The target was an Lrp/AsnC family transcriptional regulator from Halobacteria, possibly a single domain of it: MAVFEVDPVDFGILFLLQHNARDVTTKEMGEQVGVASSTVATRIRNLETNGVIRGYVPTIDYEKVGFDHVYLVIGTGPERHETRNSFFEEILDIDGVVSLRELAADEENFSIELVGRTREQLFERLEELNERGLKVTRIEMIKREHHQPFNHFGQHLVRDD

The starting design was a 74-residue minibinder: GDEEELRRVLRREKRRFRRRLRKLKRKARRLERRRRRDGDEELDEEIDDAYDEMMELFLRYQARVYLYEKSAQQ

Co-folded model of the target and the binder:
């Protein structure tokens, strides 16, 4: 079995997709990375089928669509997960949970991003988290978030013509 | 034993937490009804404060449970 490996062309493609996945074309990427557009298309398909690209989603400013309560919730999960991923699935099933991270720690080892319209909704979601075994120890309102592509994929591997 | 005492303490803390939480929920519901009835926008801050108080109560309860459980592991 061949091992799937990512190379500088793949890194350049990933960088460009992170910058503008919606509008960039395989032709434009090929020009910037130095390969044919058909090669770009094949590389993207391989990145998708091998799970390097997990999907394409917009980033959303939730406040502008009426959800002005964005919170970071930190807590300690149960010591044992009795079934494989049932804890993660139950947390992700709670309305307003948009991300779940397990951290490498014994305590305060889960980080959750919650989106909601009111403090009442936030408290209801905290009760649901607690019922599912998350012992919440910190809640922080996310006031502002800035985001940028990972610049070590290969910005230096693309041409700025 | 120590494990039985831990269970007893945790049940007592849970009841105290639930009792205090119910009081705050009733306060918030009364404020919400007045807000709807009177249209008094200044009540929005009091409503938010009540829910902030509920969140603080929740966090203090969870911290107390954590400390009891940590002590029992030693």
């Amino acid at each position: 079995m061949a091992v799937f490996e990512v190379d500088p062309v793949d890194f350049g493609i990933l960088f460009l997709l992170q910058h503008n996945a919606r509008d960039v074309t395989t032709k434009e990427m090929g020009e910037q990375v130095g390969v044919a557009s058909s090669t770009v298309a094949t590389r993207i398909r391989n990145l998708e089928t091998n799970g390097v690209i997990r999907g394409y989603v917009p980033t959303i400013d939730y406040e502008k669509v009426g959800f002005d309560h964005v919170y970071l919730v930190i807590g300690t999960g149960p010591e044992r997960h009795e079934t494989r991923n049932s804890f993660f699935e139950e947390i992700l099933d709670i309305d307003g949970v948009v991300s779940l991270r397990e951290l490498a720690a014994d305590e305060e080892n889960f980080s959750i991003e919650l989106v909601g319209r009111t403090r009442e909704q936030l408290f209801e979601r905290l009760e649901e988290l607690n019922e599912r075994g998350l012992k919440v120890t910190r809640i922080e309102m996310i006031k502002r978030e800035h985001h940028q592509p990972f610049n070590h994929f290969g910005q230096h591997l693309v041409r700025d013509d | 034993g120590d494990e039985e005492e831990l269970r007893r303490v945790l049940r007592r803390e849970k009841r105290r937490f639930r009792r205090r939480l119910r009081k705050l929920k009733r306060k918030a519901r009364r404020l919400e009804r007045r807000r709807r009835r009177d249209g008094d926008e200044e009540l929005d801050e009091e409503i938010d404060d009540a829910y902030d108080e509920m969140m603080e109560l929740f966090l203090r309860y969870q911290a107390r449970v954590y400390l009891y459980e940590k002590s029992a592991q030693q």

The site comprised a helical face of the target (R119, E120, L122, F123, L126, E127, N130), adjacent strand residues (K135, V136, T137, I139) and loop residues (E79, E107, T118). All structures and outcomes here were computed, and none was checked by experiment. Each variant was built on and compared with the best design so far, the incumbent. Swaps refer to the binder, and residues numbered above 74 belong to the target.

The first variant was D52->A/M55->F/L59->I, all in binder helix 2. The starting design could not be placed reliably on the target, so the old residues had no assignable contacts. The swaps were predicted to weaken binding and were discarded. The variant's placement was also uncertain, leaving no structural explanation.

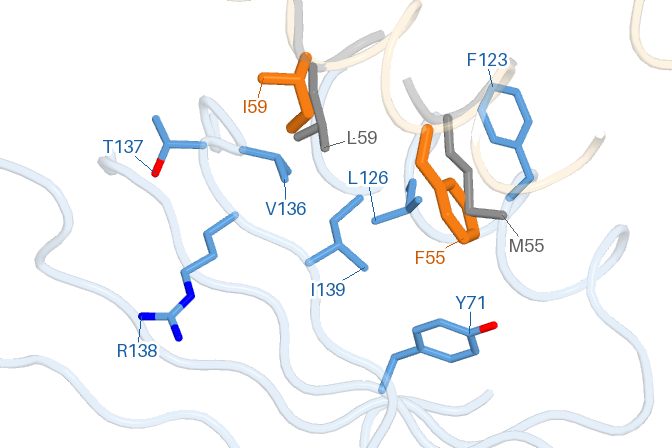
M55->F/L59->I near target F123, L126 and I139, with old side chains gray, new ones orange and target residues blue. Only one of the repeated predictions is pictured each time, with dashes for its possible hydrogen bonds; the discussion ignores those that don't recur across predictions.

E32->R reversed a charge in helix 1, again with no known contacts to go on. It was predicted to strengthen binding and became the incumbent. The binder now adopted a well-defined pose, with R32 lying against target E120 in a salt bridge. Replacing a likely repulsion with an attraction probably helped fix its position.

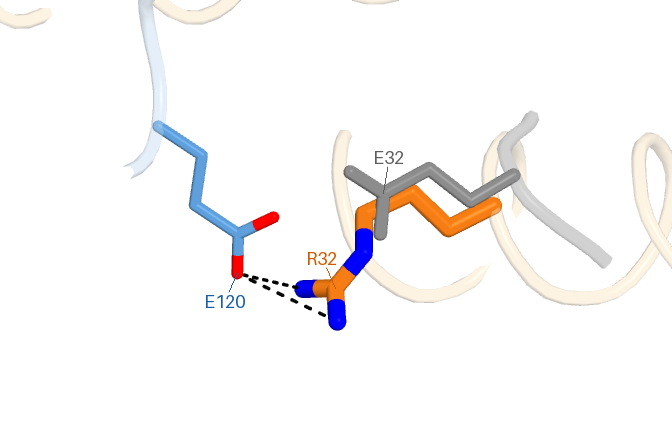
E32->R beside target E120.

D48->E/D52->F/M55->H changed two helix 2 aspartates that formed salt bridges with target R119, and a methionine that rested against R119, F123 and L126. A large loss was predicted, and the pose became uncertain. Removing an acid beside the arginine and putting polar histidine against hydrophobic residues could both have contributed.

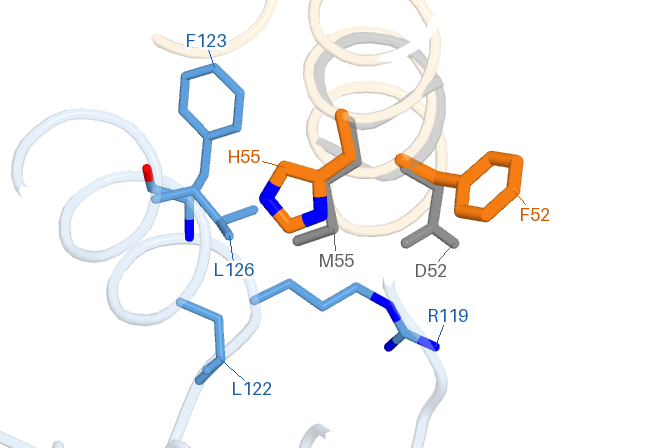
M55->H/D52->F near target R119, L122, F123 and L126, with the variant laid onto the earlier pose.

In R32->N/D52->A/Q62->R, the first two residues had paired with target E120 and R119, while Q62 had hydrogen-bonded to N130 and touched K135 and V136. The combination was predicted to be severely damaging. No dependable pose remained, plausibly because it removed charge partners and introduced a positive charge near K135.

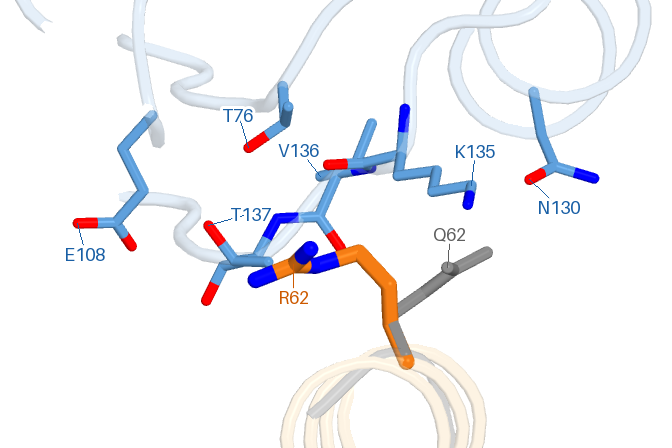
Q62->R near target N130, K135 and V136, with the variant laid onto the earlier pose.

M55->S shortened the side chain that lay against target R119, F123 and L126. This single swap was predicted to weaken binding, and the binder lost its defined placement. Small, polar serine presumably left the hydrophobic patch uncovered.

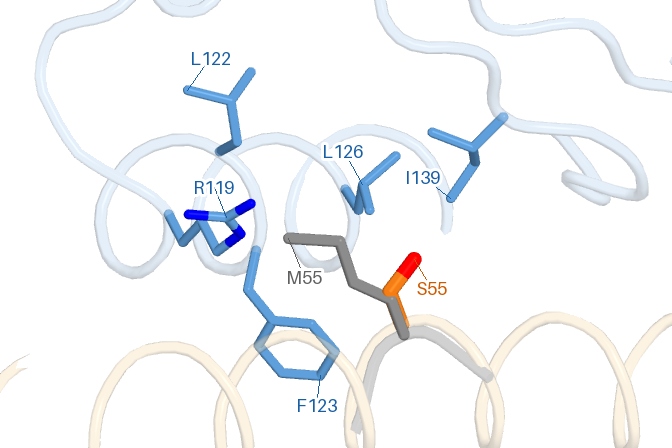
M55->S near target R119, L122, F123 and L126, with the variant laid onto the earlier pose.

E41->P/Y51->F/Y68->R altered helix 2 at Y51, which touched target R119, E120 and F123, and at two positions without persistent contacts. The result was a predicted loss, with an unresolved pose. Proline may have disturbed the helix, or the tyrosine hydroxyl may have mattered, but the swaps were not separated.

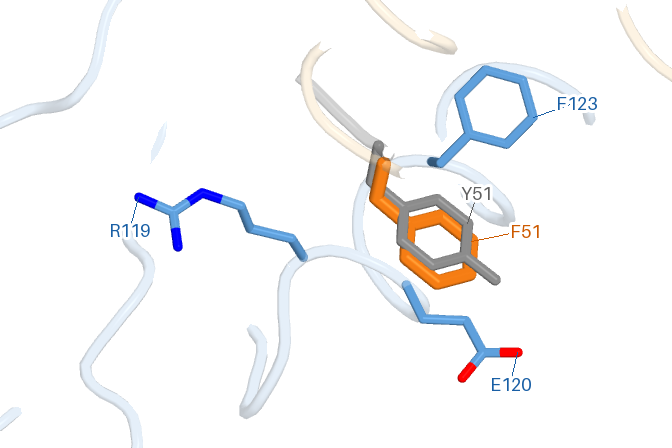
Y51->F near target R119, E120 and F123.

D48->E, on its own, lengthened an acid that was paired with target R119. It was predicted to be damaging and left the pose uncertain. Since the charge was unchanged, the extra length may have fitted poorly in this incumbent.

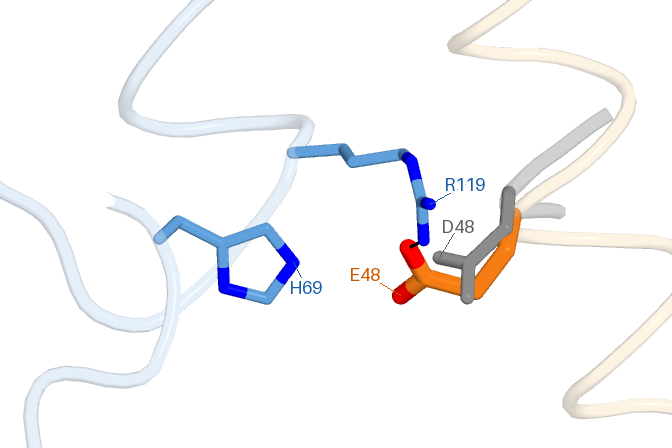
D48->E near target H69 and R119.

F17->Y/Y66->Q combined a helix 1 position that had no lasting contact with a helix 2 tyrosine that leaned against and hydrogen-bonded to target E107. The pair gave a predicted gain and was carried forward. Y17 only grazed F123, and Q66 brushed K135, V136 and T137. Binder F58 gained contact with F123, while Y51 lost it and Q62 withdrew from K135 and V136. These mixed changes did not clearly explain the gain.

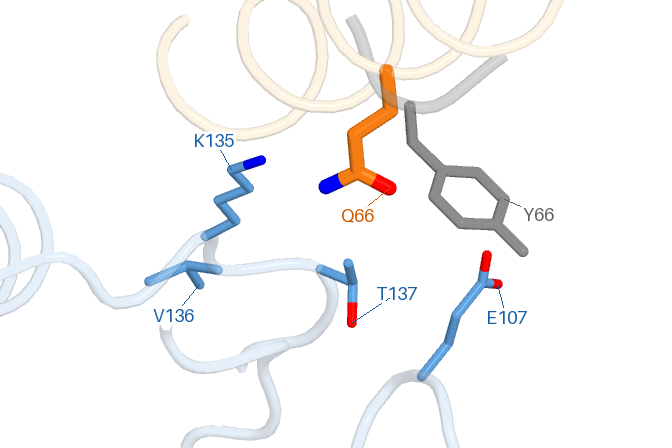
Y66->Q near target E107, K135, V136 and T137.

R32->Y/Y51->F/M55->F replaced the salt-bridge partner of target E120, a tyrosine against R119 and E120, and a methionine against R119 and L126. Binding was predicted to weaken. Both phenylalanines kept the old contacts and F55 added F123, but Y32 did not engage the target, and binder D48 and D52 no longer nestled against R119. The added aromatic contact apparently could not offset the losses around the charged residues.

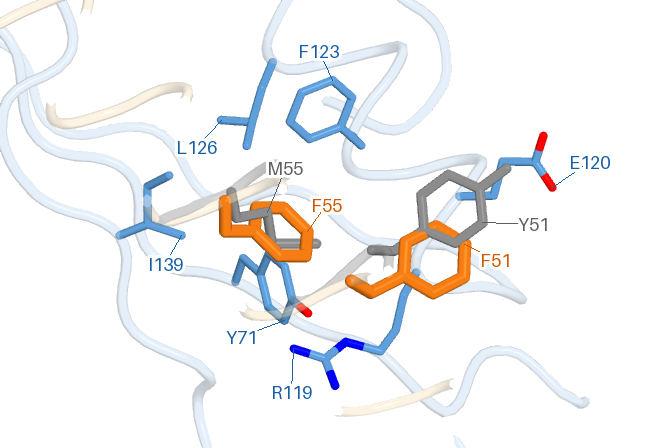
M55->F/Y51->F near target R119, E120, F123 and L126.

R32->E/Y51->W/F58->T changed the same arginine and tyrosine, along with a helix 2 phenylalanine that touched target F123, N130 and V136. A large predicted loss followed, and the binder could no longer be placed with confidence. An acid again facing E120 and the removal of a central aromatic ring were plausible causes, though the bulk of tryptophan may also have counted.

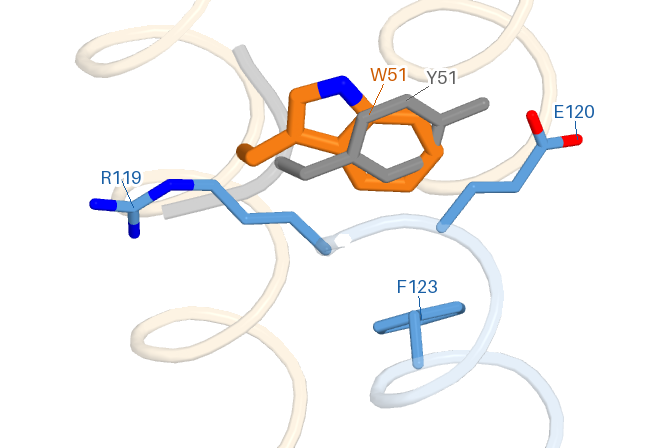
Y51->W near target R119, E120 and F123.

Q73->R added a positive charge near the end of helix 2, where glutamine had made no consistent contact. It was predicted to be tolerated, with essentially no change, and was not adopted. R73 formed a salt bridge with target E79, but such a peripheral pair, probably exposed to solvent, may be worth little.

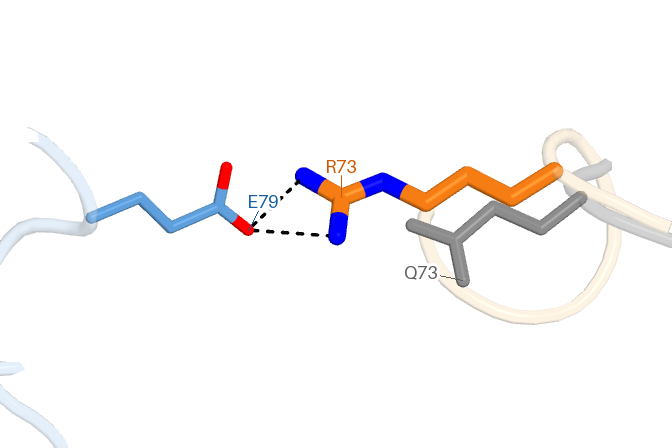
Q73->R beside target E79.

Q66->M replaced the glutamine that skimmed target K135, V136 and T137. Predicted binding stayed about level, so the incumbent stood. M66 settled against K135 and T137, and binder M55 reached L122, yet the closer packing brought no evident benefit.

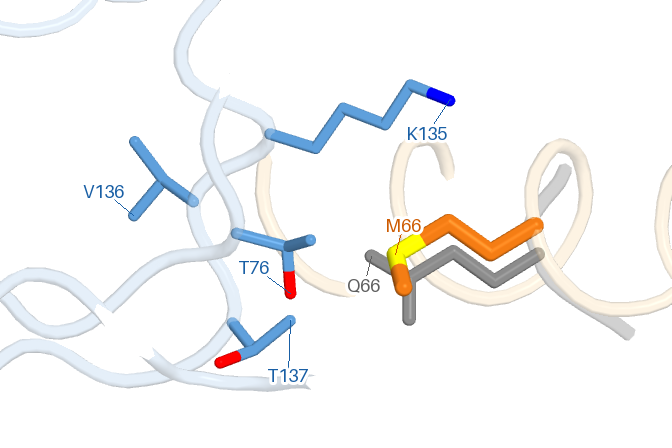
Q66->M near target K135, V136 and T137.

M54->A/M55->I/Q62->M altered the middle of helix 2, where M54 touched target F123, M55 touched R119 and L126, and Q62 hydrogen-bonded to N130. The set was predicted to be advantageous and became the incumbent. A54 still met F123, I55 covered L122, F123 and L126, and M62 lay against N130. Binder Y17 and Y51 gained hydrogen bonds to E127 and E120, respectively, and Y51 regained F123. The binder's K25 lost a salt bridge with E127, F58 left F123, and L59 left T137. More compact side chains may have let the helices seat better, though no single swap could be credited.

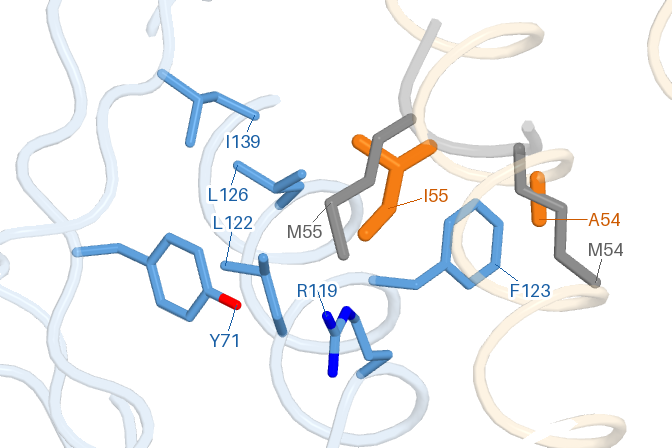
M55->I/M54->A near target L122, F123 and L126.

D48->E/Y61->W/Q73->R involved the aspartate paired with target R119 and two helix 2 residues without stable contacts. Together they were predicted to strengthen binding, and all were kept. E48 retained the salt bridge, touched T118 and hydrogen-bonded to the backbone of R119, despite approaching the like charge of E120. W61 rested against N130, while R73 only brushed E79 and E107. Earlier, D48->E alone had been unfavorable and Q73->R neutral, so the gain may have come from W61, or from a remodelled interface that now accommodated glutamate.

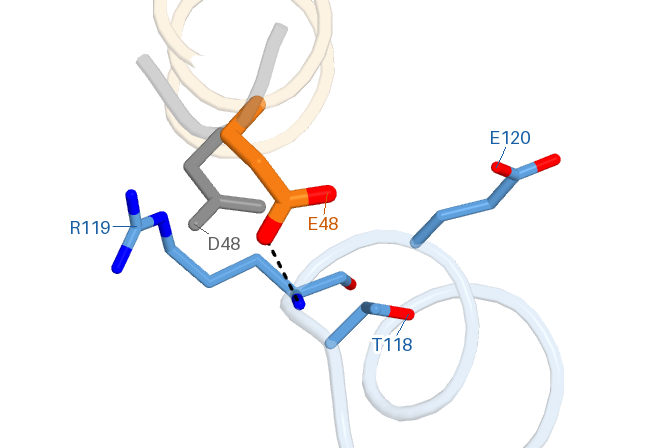
D48->E near target T118, R119 and E120.

E48->Y/D52->V/M62->Q removed both of these acids from target R119, along with a methionine that by now touched N130, K135 and V136. It was predicted to weaken binding greatly, and no reliable pose survived. Lost charge pairing at R119 was the likeliest reason, since earlier incumbents had held a pose with Q62.

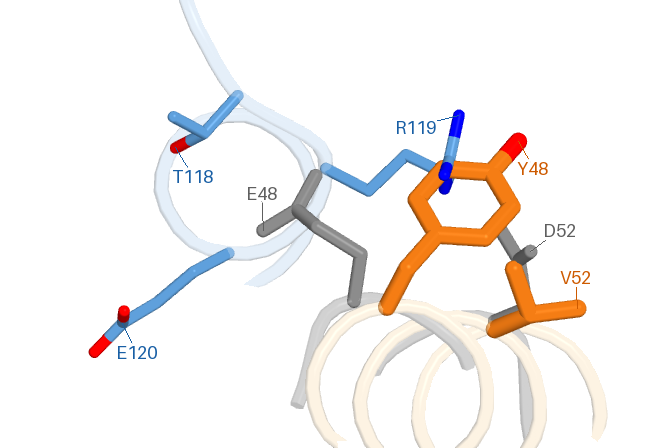
E48->Y/D52->V near target T118, R119 and E120, with the variant laid onto the earlier pose.

L21->Y/A54->L/R73->N enlarged two residues that met target F123, one from each helix, and replaced the arginine in glancing contact with E79 and E107. The predicted loss was large. Y21 and L54 still touched F123, and Y21 and binder K25 bonded to E127, but N73 made no sustained contact. Binder Y17 lost its hydrogen bond to E127, and W61 came away from N130. Extra bulk around F123 may have disturbed the fit.

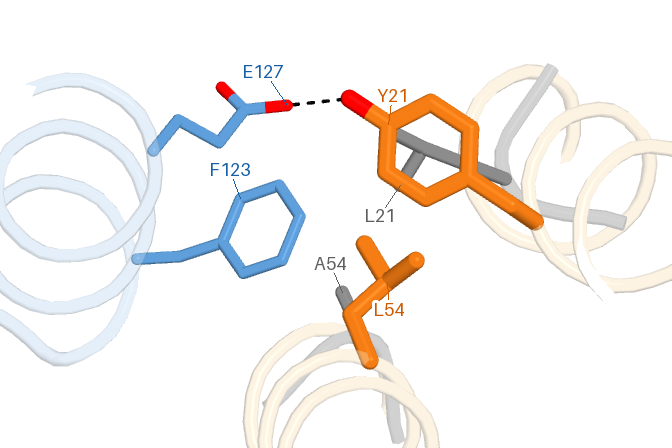
L21->Y/A54->L near target F123 and E127.

E48->D/L59->N/W61->L changed the glutamate engaging target T118 and R119, a leucine against I139 and the tryptophan against N130. This was predicted to be highly damaging, and the pose shifted. D48 kept the salt bridge but lost T118 and the backbone hydrogen bond, N59 hydrogen-bonded to the backbone of I139, and L61 fell out of contact. Binder K25 gained contacts with F123 and E127, but Y17 and Y51 lost their hydrogen bonds and I55 left L122. The new contacts probably could not replace the lost hydrophobic packing and hydrogen bonds.

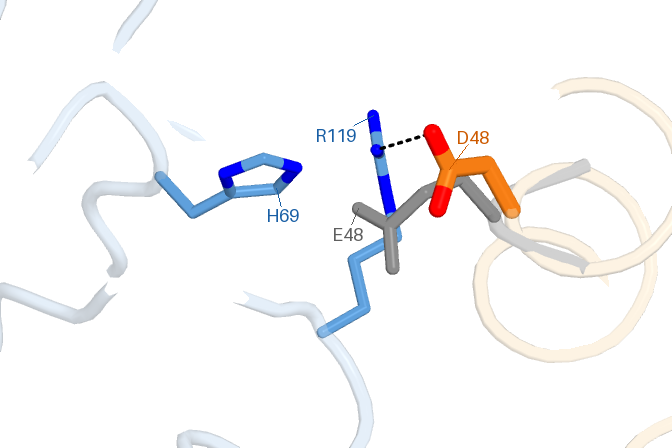
E48->D near target H69 and R119, with the old binder laid onto the new pose.

The best design overall carried F17->Y/E32->R/D48->E/M54->A/M55->I/Y61->W/Q62->M/Y66->Q/Q73->R. It had a confidently modelled interface and was predicted to bind far better than the start.

Its sequence was: GDEEELRRVLRREKRRYRRRLRKLKRKARRLRRRRRRDGDEELDEEIEDAYDEAIELFLRWMARVQLYEKSARQ

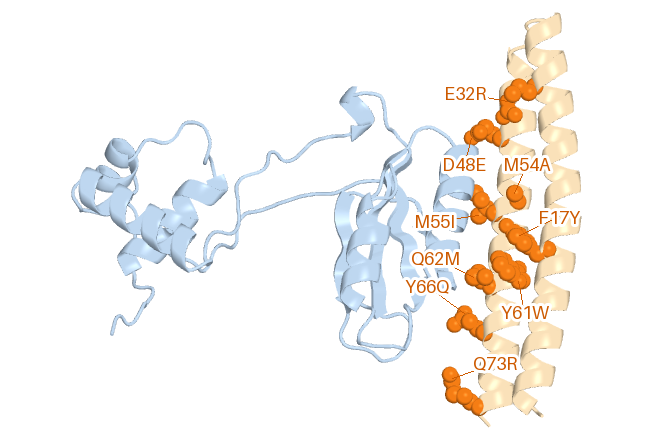
The final complex, with the target pale blue, the binder pale orange and side chains that differ from the start as orange spheres.

The predictions favored a hydrophobic center flanked by complementary charges. Target E120 called for arginine at binder position 32, and R119 for acids, supplied by E45, E48 and D52. The preferred length at 48 appeared to depend on the surrounding design. The patch formed by target L122, F123 and L126 suited a hydrophobic residue at 55, isoleucine in the best design, with L21 and a small A54 alongside. Binder F58, L59, W61 and M62 extended the packing across N130 and the strand residues, Y17 and Y51 hydrogen-bonded to E127 and E120, and E69 paired with K135. The best-isolated evidence favored R32 over glutamate and a hydrophobic residue over serine at 55, while most other preferences came from combined swaps. On that weaker basis, the predictions argued against removing the acids at R119, crowding F123, or making positions 58 and 59 polar. Extra contacts at the peripheral positions 66 and 73 offered no predicted advantage on their own.